The target is an HTH cro/C1-type domain-containing protein from Weeksellaceae.

Target sequence: MYKWDIEELKFQIGKLIQLHRLKKNLSQFQLGNELNLSSNHVGRIERAETNPTIENLVKLCNFFEIDMLFLFTKLTDKELKKIEREIEDLQKEFKNKNKKKS

Starting nanobody, numbered sequentially along the chain: EVQLVESGGGLVQPGGSLRLSCAASGFIFGLWYMSWVRQAPGKGLEWVATINHGGSETDYVDSVKGRFTISRDNAKKSLYLQMNSLRAEDTAVYYCAAIIGFRSRGSVTILYRGQGTLVTVSS

A model of the two together, with the target as the first chain:
């Protein structure tokens, strides 16, 4: 059984949420609106700056169609590295789309 | 050990149908979008279809829309492609892939890919 450090778990959860939000082309504000959460709260979850409540995890997992148990299952280092790389690429793509809209 | 094992390929006449299956193991199947990609003889990889975690969202390359249907069964850790009204240009090796990202139509970032199954559409 994998023995979690709490900061490690918050990091993995935050990155999974950030990845899935960006894959749907949503800002933190837009995601917050979908789930009745503030954009600051979404941002703190993604940056691992807070302990998300069970209620917030349920809302997020139902919206993204992810089994909640997957948030608590340790990803391999290879998978985490690819997630972080993909987040960087999606953030660039997201900013470019929003610059064209402004 | 990660495995994606495709099956169901074969020789079929134009207008025929095939159903491809993919059995997954060694990773969290339900965490990833899944895709079919194909490679025709002497060509590069072409994205065919993508399905999200729960199957509520699907997307297809234009050349297969209305003819191909992607589906998944997370309980069985399986991915499927129903191919109808097959054409000679559908001849390719078809690969099952776990996708880490899907940025735009035809642009997928592959996490894991299988060995492929050959589909030949010929008279």
């Amino acid at each position: 059984m994998y023995k979690w450090d709490i900061e490690e778990l918050k990091f993995q959860i935050g990155k999974l949420i950030q990845l899935h939000r960006l894959k749907k082309n949503l800002s933190q504000f837009q995601l917050g609106n979908e789930l009745n959460l503030s954009s600051n709260h979404v941002g703190r979850i993604e940056r691992a700056e807070t302990n998300p409540t069970i209620e917030n995890l349920v809302k997020l997992c139902n919206f993204f169609e992810i089994d909640m148990l997957f948030l608590f299952t340790k990803l391999t280092d290879k998978e985490l590295k690819k997630i972080e790389r993909e987040i960087e690429d999606l953030q660039k793509e997201f900013k470019n789309k929003n610059k064209k809209k402004s | 050990e990660v495995q994606l094992v495709e099956s169901g390929g074969g020789l079929v006449q134009p207008g025929g149908s095939l159903r491809l299956s993919c059995a997954a193991s060694g990773f969290i199947f339900g965490l990833w979008y899944m895709s079919w990609v194909r490679q025709a003889p002497g060509k590069g990889l072409e994205w065919v279809a993508t399905i999200n975690h729960g199957g509520s969202e699907t997307d297809y390359v234009d050349s297969v829309k209305g003819r191909f249907t992607i589906s998944r069964d997370n309980a069985k850790k399986s991915l499927y492609l129903q191919m109808n009204s097959l054409r000679a240009e559908d001849t390719a090796v078809y690969y099952c892939a776990a996708i880490i990202g899907f940025r735009s139509r035809g642009s997928v970032t592959i996490l894991y890919r299988g060995q492929g199954t050959l589909v030949t559409v010929s008279s």

All structures and binding outcomes here were computed, and none was measured.

Round 1 grafted Y33D and I100L onto the starting nanobody and improved its predicted grip. In CDR1, Y33 had rested against target K23, and D33 formed a salt bridge with that lysine. In CDR3, L100 kept the isoleucine's packing on target K82 and I83 and also reached E86. Binder H53 gained a hydrogen bond to the backbone of target E65. Either mutation could have supplied the benefit, and both went into the working design.

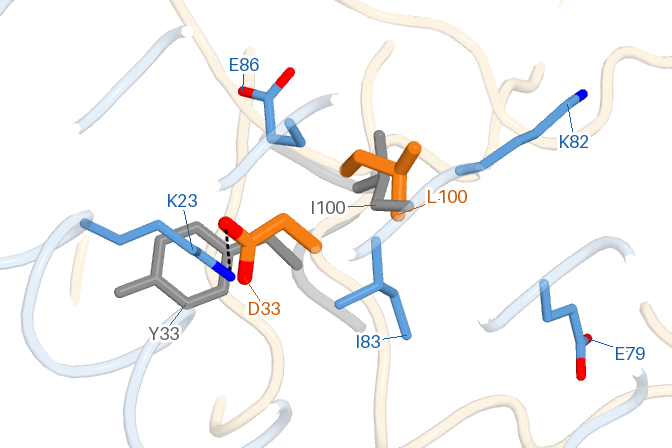
Y33D and I100L, with old side chains in gray, new ones in orange, and target K23, K82, I83 and E86 in blue. Only one of the repeated predictions is pictured each time, with dashes for its possible hydrogen bonds; the description keeps to bonds found in a majority of the models.

For round 2, W32K with D33Y, the predicted effect on binding was strongly unfavorable. The variant could not be placed reliably on the target. Binder W32 had packed against target I83, and D33 had paired with target K23, so the mutations put a charge at a hydrophobic contact and removed a salt bridge at once. Neither was kept.

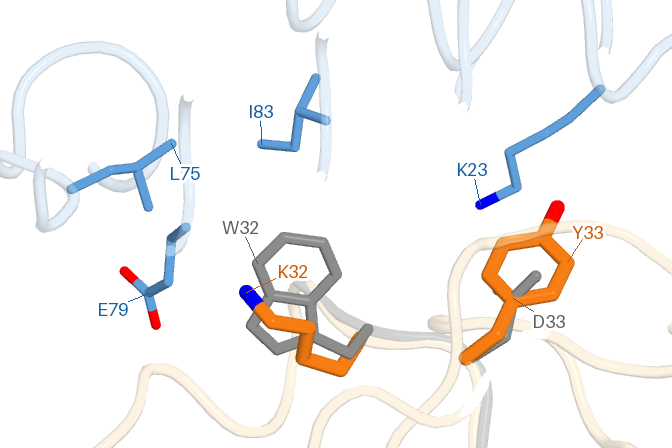
W32K and D33Y laid onto the earlier design's pose, near target K23, E79 and I83.

Taken on its own, G101A in round 3 appeared to favor binding in the model. G101 in CDR3 had only grazed target E86, whereas A101 packed against both E86 and L90. The added methyl group probably filled a small gap beside the target helix, and alanine may also have made the loop less flexible. A101 joined the working design.

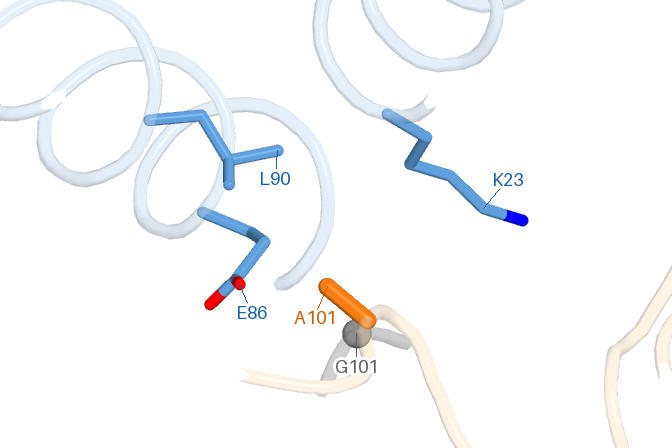
G101A beside target K23, E86 and L90.

Adding L31V and E57T in round 4 greatly loosened the predicted grip, leaving no dependable binding pose. L31 in CDR1 had lain against target L16 and F70, while E57 in CDR2 had hardly reached target K24. That made the shortening of L31 the likelier cause, although this round did not separate the mutations. Both were dropped.

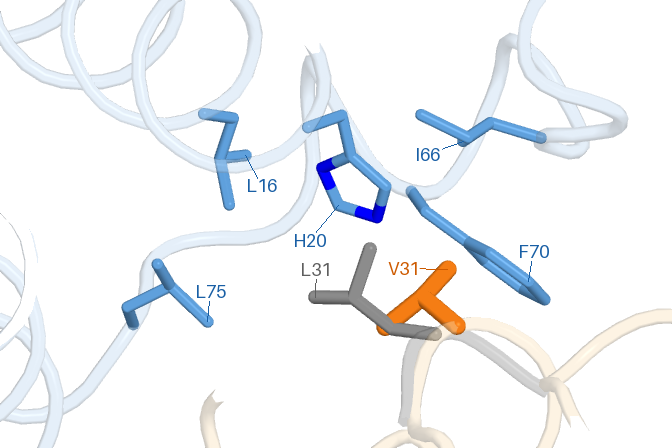
L31V laid onto the earlier design's pose, near target L16, I66 and F70.

Round 5 paired L31V with H53L, and the computed effect was strongly unfavorable. Binder V31 still touched target F70 but no longer reached L16. In CDR2, L53 packed against target E65, giving up the histidine's hydrogen bonds to the backbone of F64 and E65. Each position lost something, so this pair alone could not assign the cost. The working design stayed as it was.

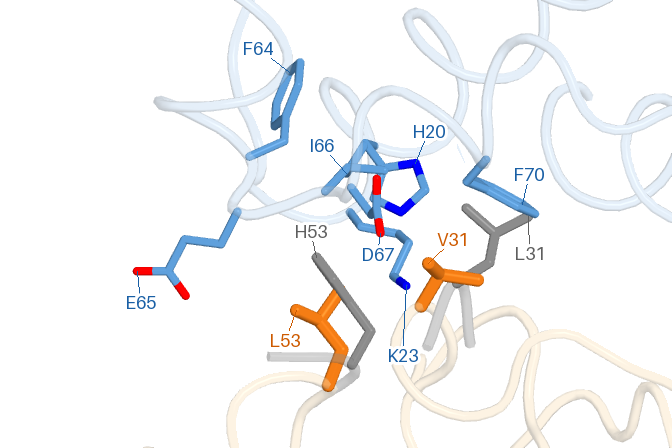
L31V and H53L with target F64, E65, I66 and F70.

Taken together, E57R and A101G in round 6 appeared to disfavor binding in the model. Binder R57 brought a positive charge close to target K24. G101 gave up the alanine's packing on target E86 and L90, and neighboring binder L100 lost touch with target I83. Undoing round 3 could explain the decline, with charge repulsion possibly adding to it. Neither mutation was carried forward.

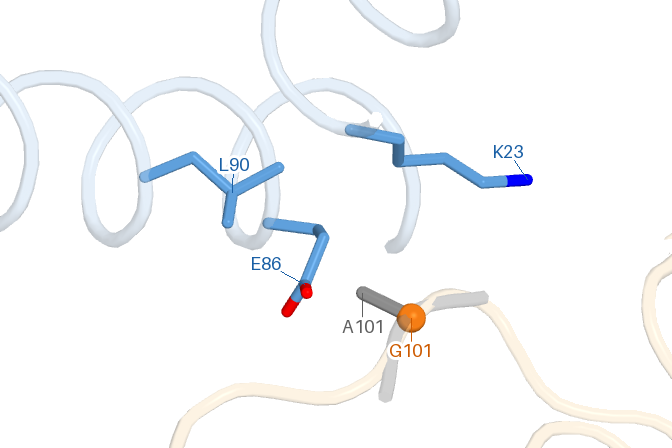
A101G beside target K23, E86 and L90.

Introducing L111D in round 7 left the predicted grip about the same. L111 in CDR3 had packed against target K82 and hydrogen-bonded to it through the backbone, and D111 made a salt bridge there instead. Elsewhere, binder W32, R103 and T109 lost their respective contacts with target I83, D89 and E86. The gain and losses may have cancelled out, and the working design kept L111.

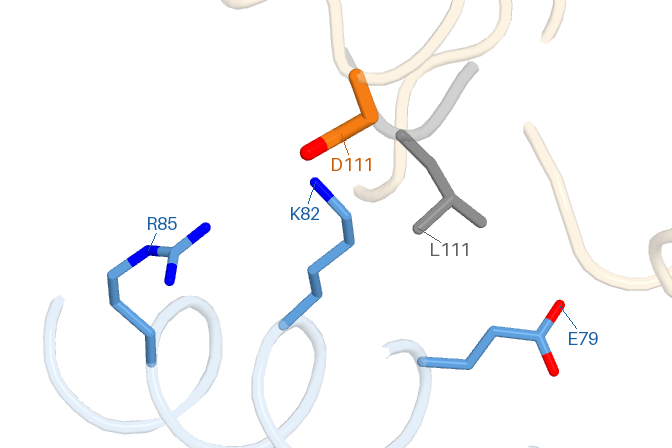
L111D near target E79, K82 and R85.

The prediction for L100K in round 8 was strongly unfavorable, and no trustworthy pose emerged. Binder L100 had sat against target K82, I83 and E86. A lysine might in principle pair with E86, but it would also bring a charge next to K82 and the hydrophobic I83, which probably cost more. Leucine stayed.

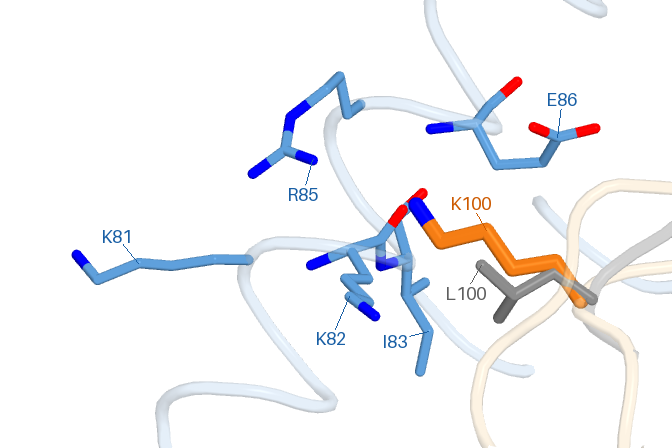
L100K laid onto the earlier design's pose, beside target K82, I83 and E86.

As a pair, G30I and L100Y in round 9 appeared to weaken modelled binding severely. The complex was too uncertain to read new contacts from. G30 in CDR1 had only brushed target F70, while binder L100 had fitted against target K82, I83 and E86. Both mutations added bulk, so crowding at either site was plausible. Both were discarded.

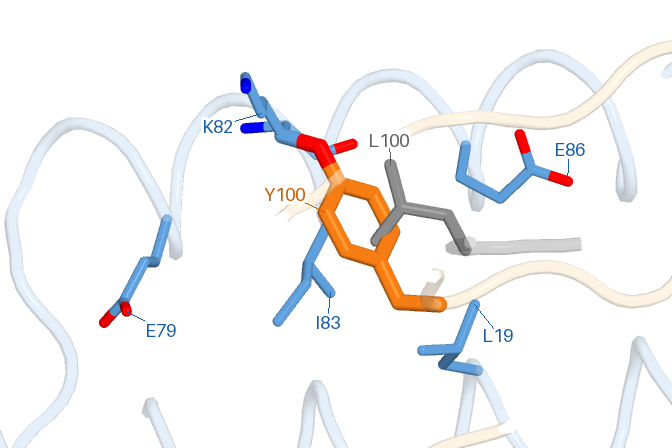
L100Y with target L19, K82, I83 and E86.

Putting I28N into the working design in round 10 loosened its predicted grip. This CDR1 position packed against target F70 and T73 both before and after, so the contacts alone did not explain the result. A polar amide may simply be a poorer partner for a phenylalanine ring than isoleucine is. I28 was retained.

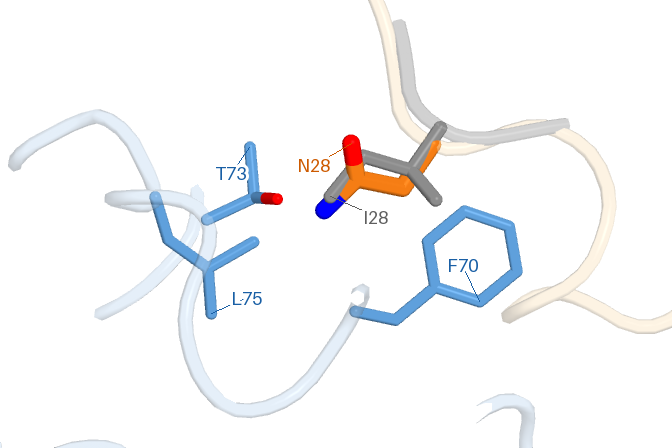
I28N beside target F70, T73 and L75.

For H53L alone, in round 11, the computed effect was favorable. Binder H53 had hydrogen-bonded to the backbone of target F64 and E65, and L53 packed against E65 and I66 instead. Interface hydrogen bonds have to repay the cost of displacing water, so nonpolar packing may have been the better bargain here. The result also pointed to L31V as the likely problem in round 5. L53 entered the working design.

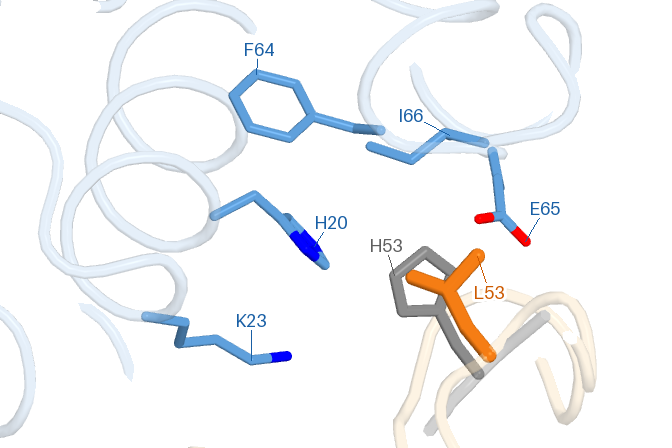
H53L with target H20, F64, E65 and I66.

By itself, D33G in round 12 appeared to disfavor binding strongly in the model, which no longer settled on a pose. Glycine has no side chain to continue the salt bridge from binder D33 to target K23, and it may also have loosened the local backbone. This supported a real role for the charge pair, and D33 stayed.

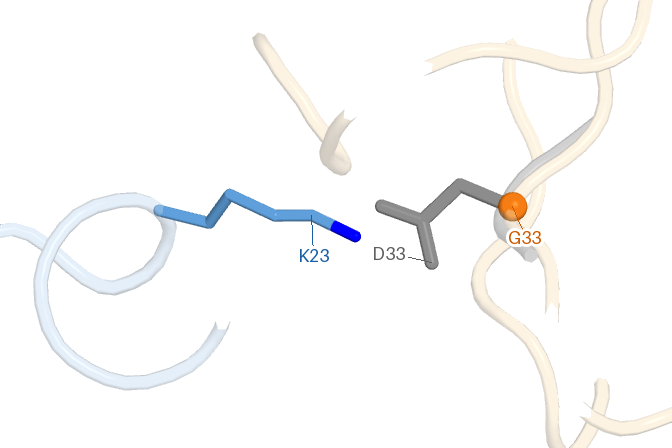
D33G laid onto the earlier design's pose, next to target K23.

Round 13 grafted L111D onto the working design, now carrying L53, and sharply loosened its predicted grip. Binder L111 had only skimmed target E79 and K82, while D111 packed against K82 and formed a salt bridge with it. Binder L100 and A101 gained contacts with target K23, but binder W32 left target L19 and I83, and binder L53 exchanged target E65 for H20. The new charge pair seemed to come with a shift across the interface. A mutation that had been neutral in round 7 was costly in this background, and it was dropped.

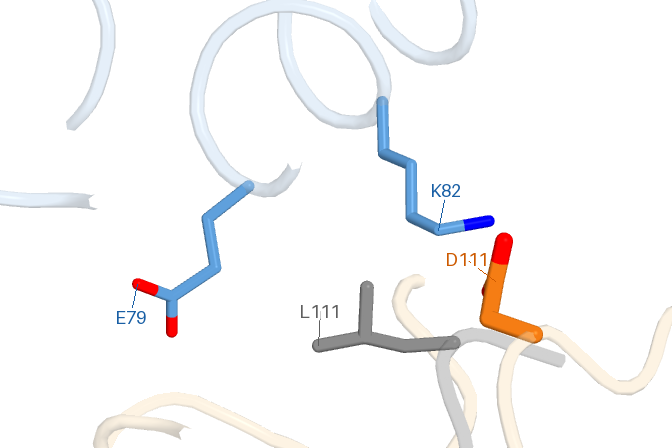
L111D beside target E79 and K82.

The modelled effect of L100Y in round 14 was strongly unfavorable. Binder Y100 touched target K82, I83 and E86 just as leucine had, but adjacent A101 lost its packing on target E86. The larger ring may have propped the loop away from the helix, though the visible change was small for so large a drop. Tyrosine alone could thus have accounted for round 9, and it was not kept.

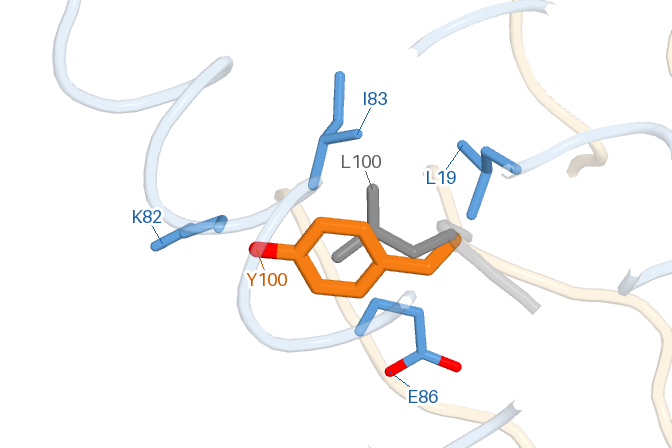
L100Y among target L19, K82, I83 and E86.

Taken alone, L53M in round 15 appeared to weaken predicted binding greatly. Binder M53 kept the contact with target I66 but traded E65 for H20, and binder W32 lost target L19. Being nonpolar was evidently not enough at this position, and the branched shape of leucine probably fitted better than the longer, more flexible methionine. L53 remained.

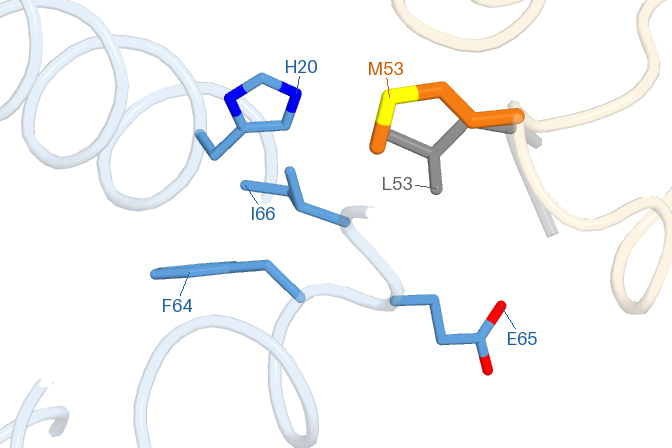
L53M with target H20, F64, E65 and I66.

Swapping in L100F in round 16 greatly loosened the computed grip. Binder F100 kept the packing on target K82, I83 and E86 and added a backbone hydrogen bond to K23, while binder R103 gained packing on target E93. However, binder A101 came away from target E86 and L90, and binder T109 lost its hydrogen bond to E86. Since phenylalanine fared like tyrosine, ring bulk was a likelier cause than the hydroxyl. Leucine was kept again.

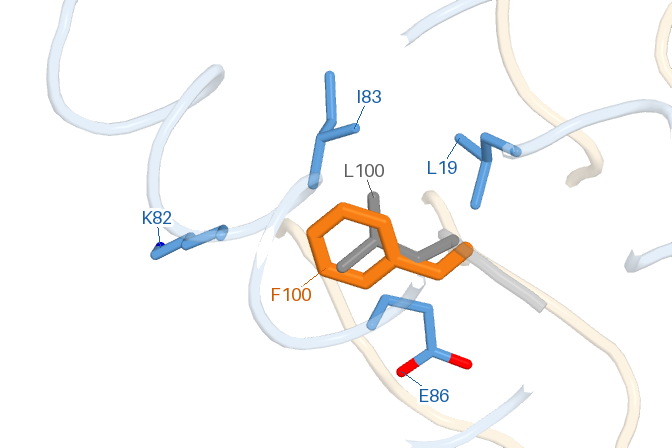
L100F among target L19, K82, I83 and E86.

For N52D with T109V in round 17, the predicted effect was unfavorable. N52 in CDR2 had hydrogen-bonded to target E65, and D52 put a negative charge beside that glutamate. In CDR3, V109 still packed against target E86 but lacked the hydroxyl for threonine's hydrogen bond. New contacts from binder L31 to target I66 and from the binder L100 backbone to target K23 apparently did not compensate. Either mutation could have been responsible, and neither was kept.

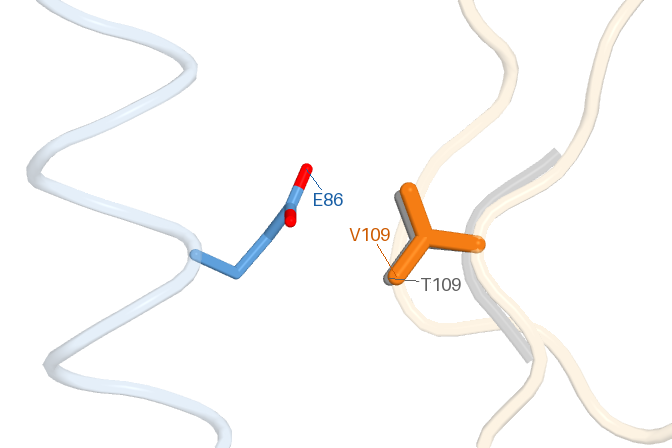
T109V beside target E86.

On its own, S104R in round 18 appeared roughly neutral for modelled binding. S104 in CDR3 had made only glancing contact with target E93, and R104 found no lasting partner. The arginine probably stayed in solvent despite the opposite charge nearby. The working design kept S104.

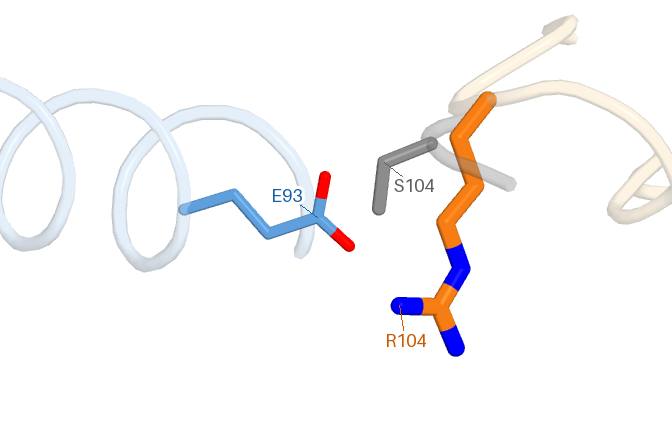
S104R near target E93.

Grafting L31H onto the working design in round 19 loosened its predicted grip severely. Binder H31 kept target F70 but touched T73 in place of L16. Around it, binder I28 lost target F70, and binder W32 left target L19 for F70 and L75. Farther off, binder L53 lost target E65, and the binder L100 backbone bonded to target K23. Like valine, histidine failed to contact L16, suggesting that leucine's fit there helped seat CDR1. L31 stayed.

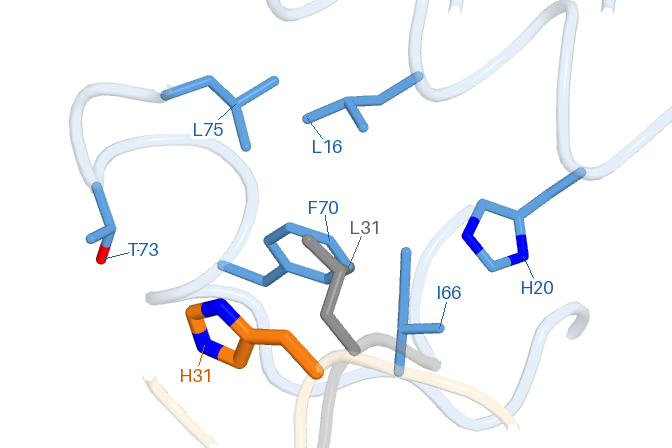
L31H with target L16, F70, T73 and L75.

The best design overall was the one from round 11, carrying Y33D, H53L, I100L and G101A, and it was predicted to bind far better than the starting nanobody.

Final sequence: EVQLVESGGGLVQPGGSLRLSCAASGFIFGLWDMSWVRQAPGKGLEWVATINLGGSETDYVDSVKGRFTISRDNAKKSLYLQMNSLRAEDTAVYYCAAILAFRSRGSVTILYRGQGTLVTVSS

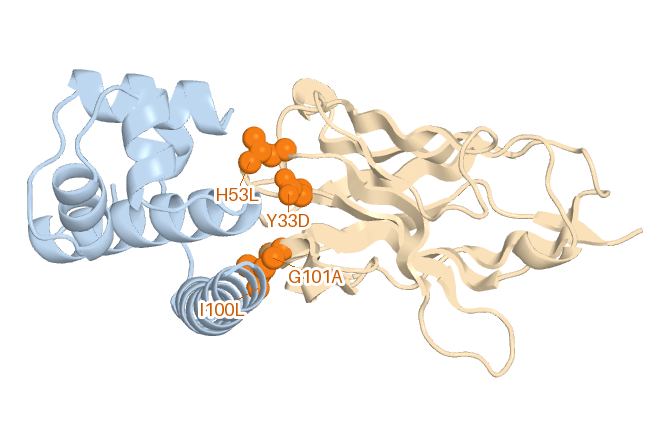
The whole final complex, with the target in pale blue, the binder in pale orange and the side chains that differ from the start as orange spheres.

Against this target, the predictions favored closely fitted hydrophobic side chains, backed by polar partners for the target's charges. In CDR1, that meant I28 against target F70 and T73, L31 against L16 and F70, W32 against L19 and I83, and an acidic D33 opposite K23. In CDR2, it meant L53 against target E65 and I66, with neutral N52 and S56 hydrogen-bonding to E65. In CDR3, aliphatic L100 and small A101 covered target K82, I83, E86 and L90. Along the same acidic helix, binder R103 formed salt bridges with target E86, D89 and E93, while binder T109 and Y112 hydrogen-bonded to target E86 and E79, respectively. Binder S56, R103 and Y112 were never varied, so their roles rested on modelled contacts alone.

The predictions disfavored an aromatic ring or lysine at binder position 100, valine or histidine at 31, asparagine at 28, methionine at 53, and glycine at 33 or 101. Like charges beside target K24 or E65 also looked unhelpful, though they were only tested alongside other mutations. An added salt bridge from binder position 111 was neutral at best, so the predictions favored preserving the existing packing over gaining a charge pair at its expense.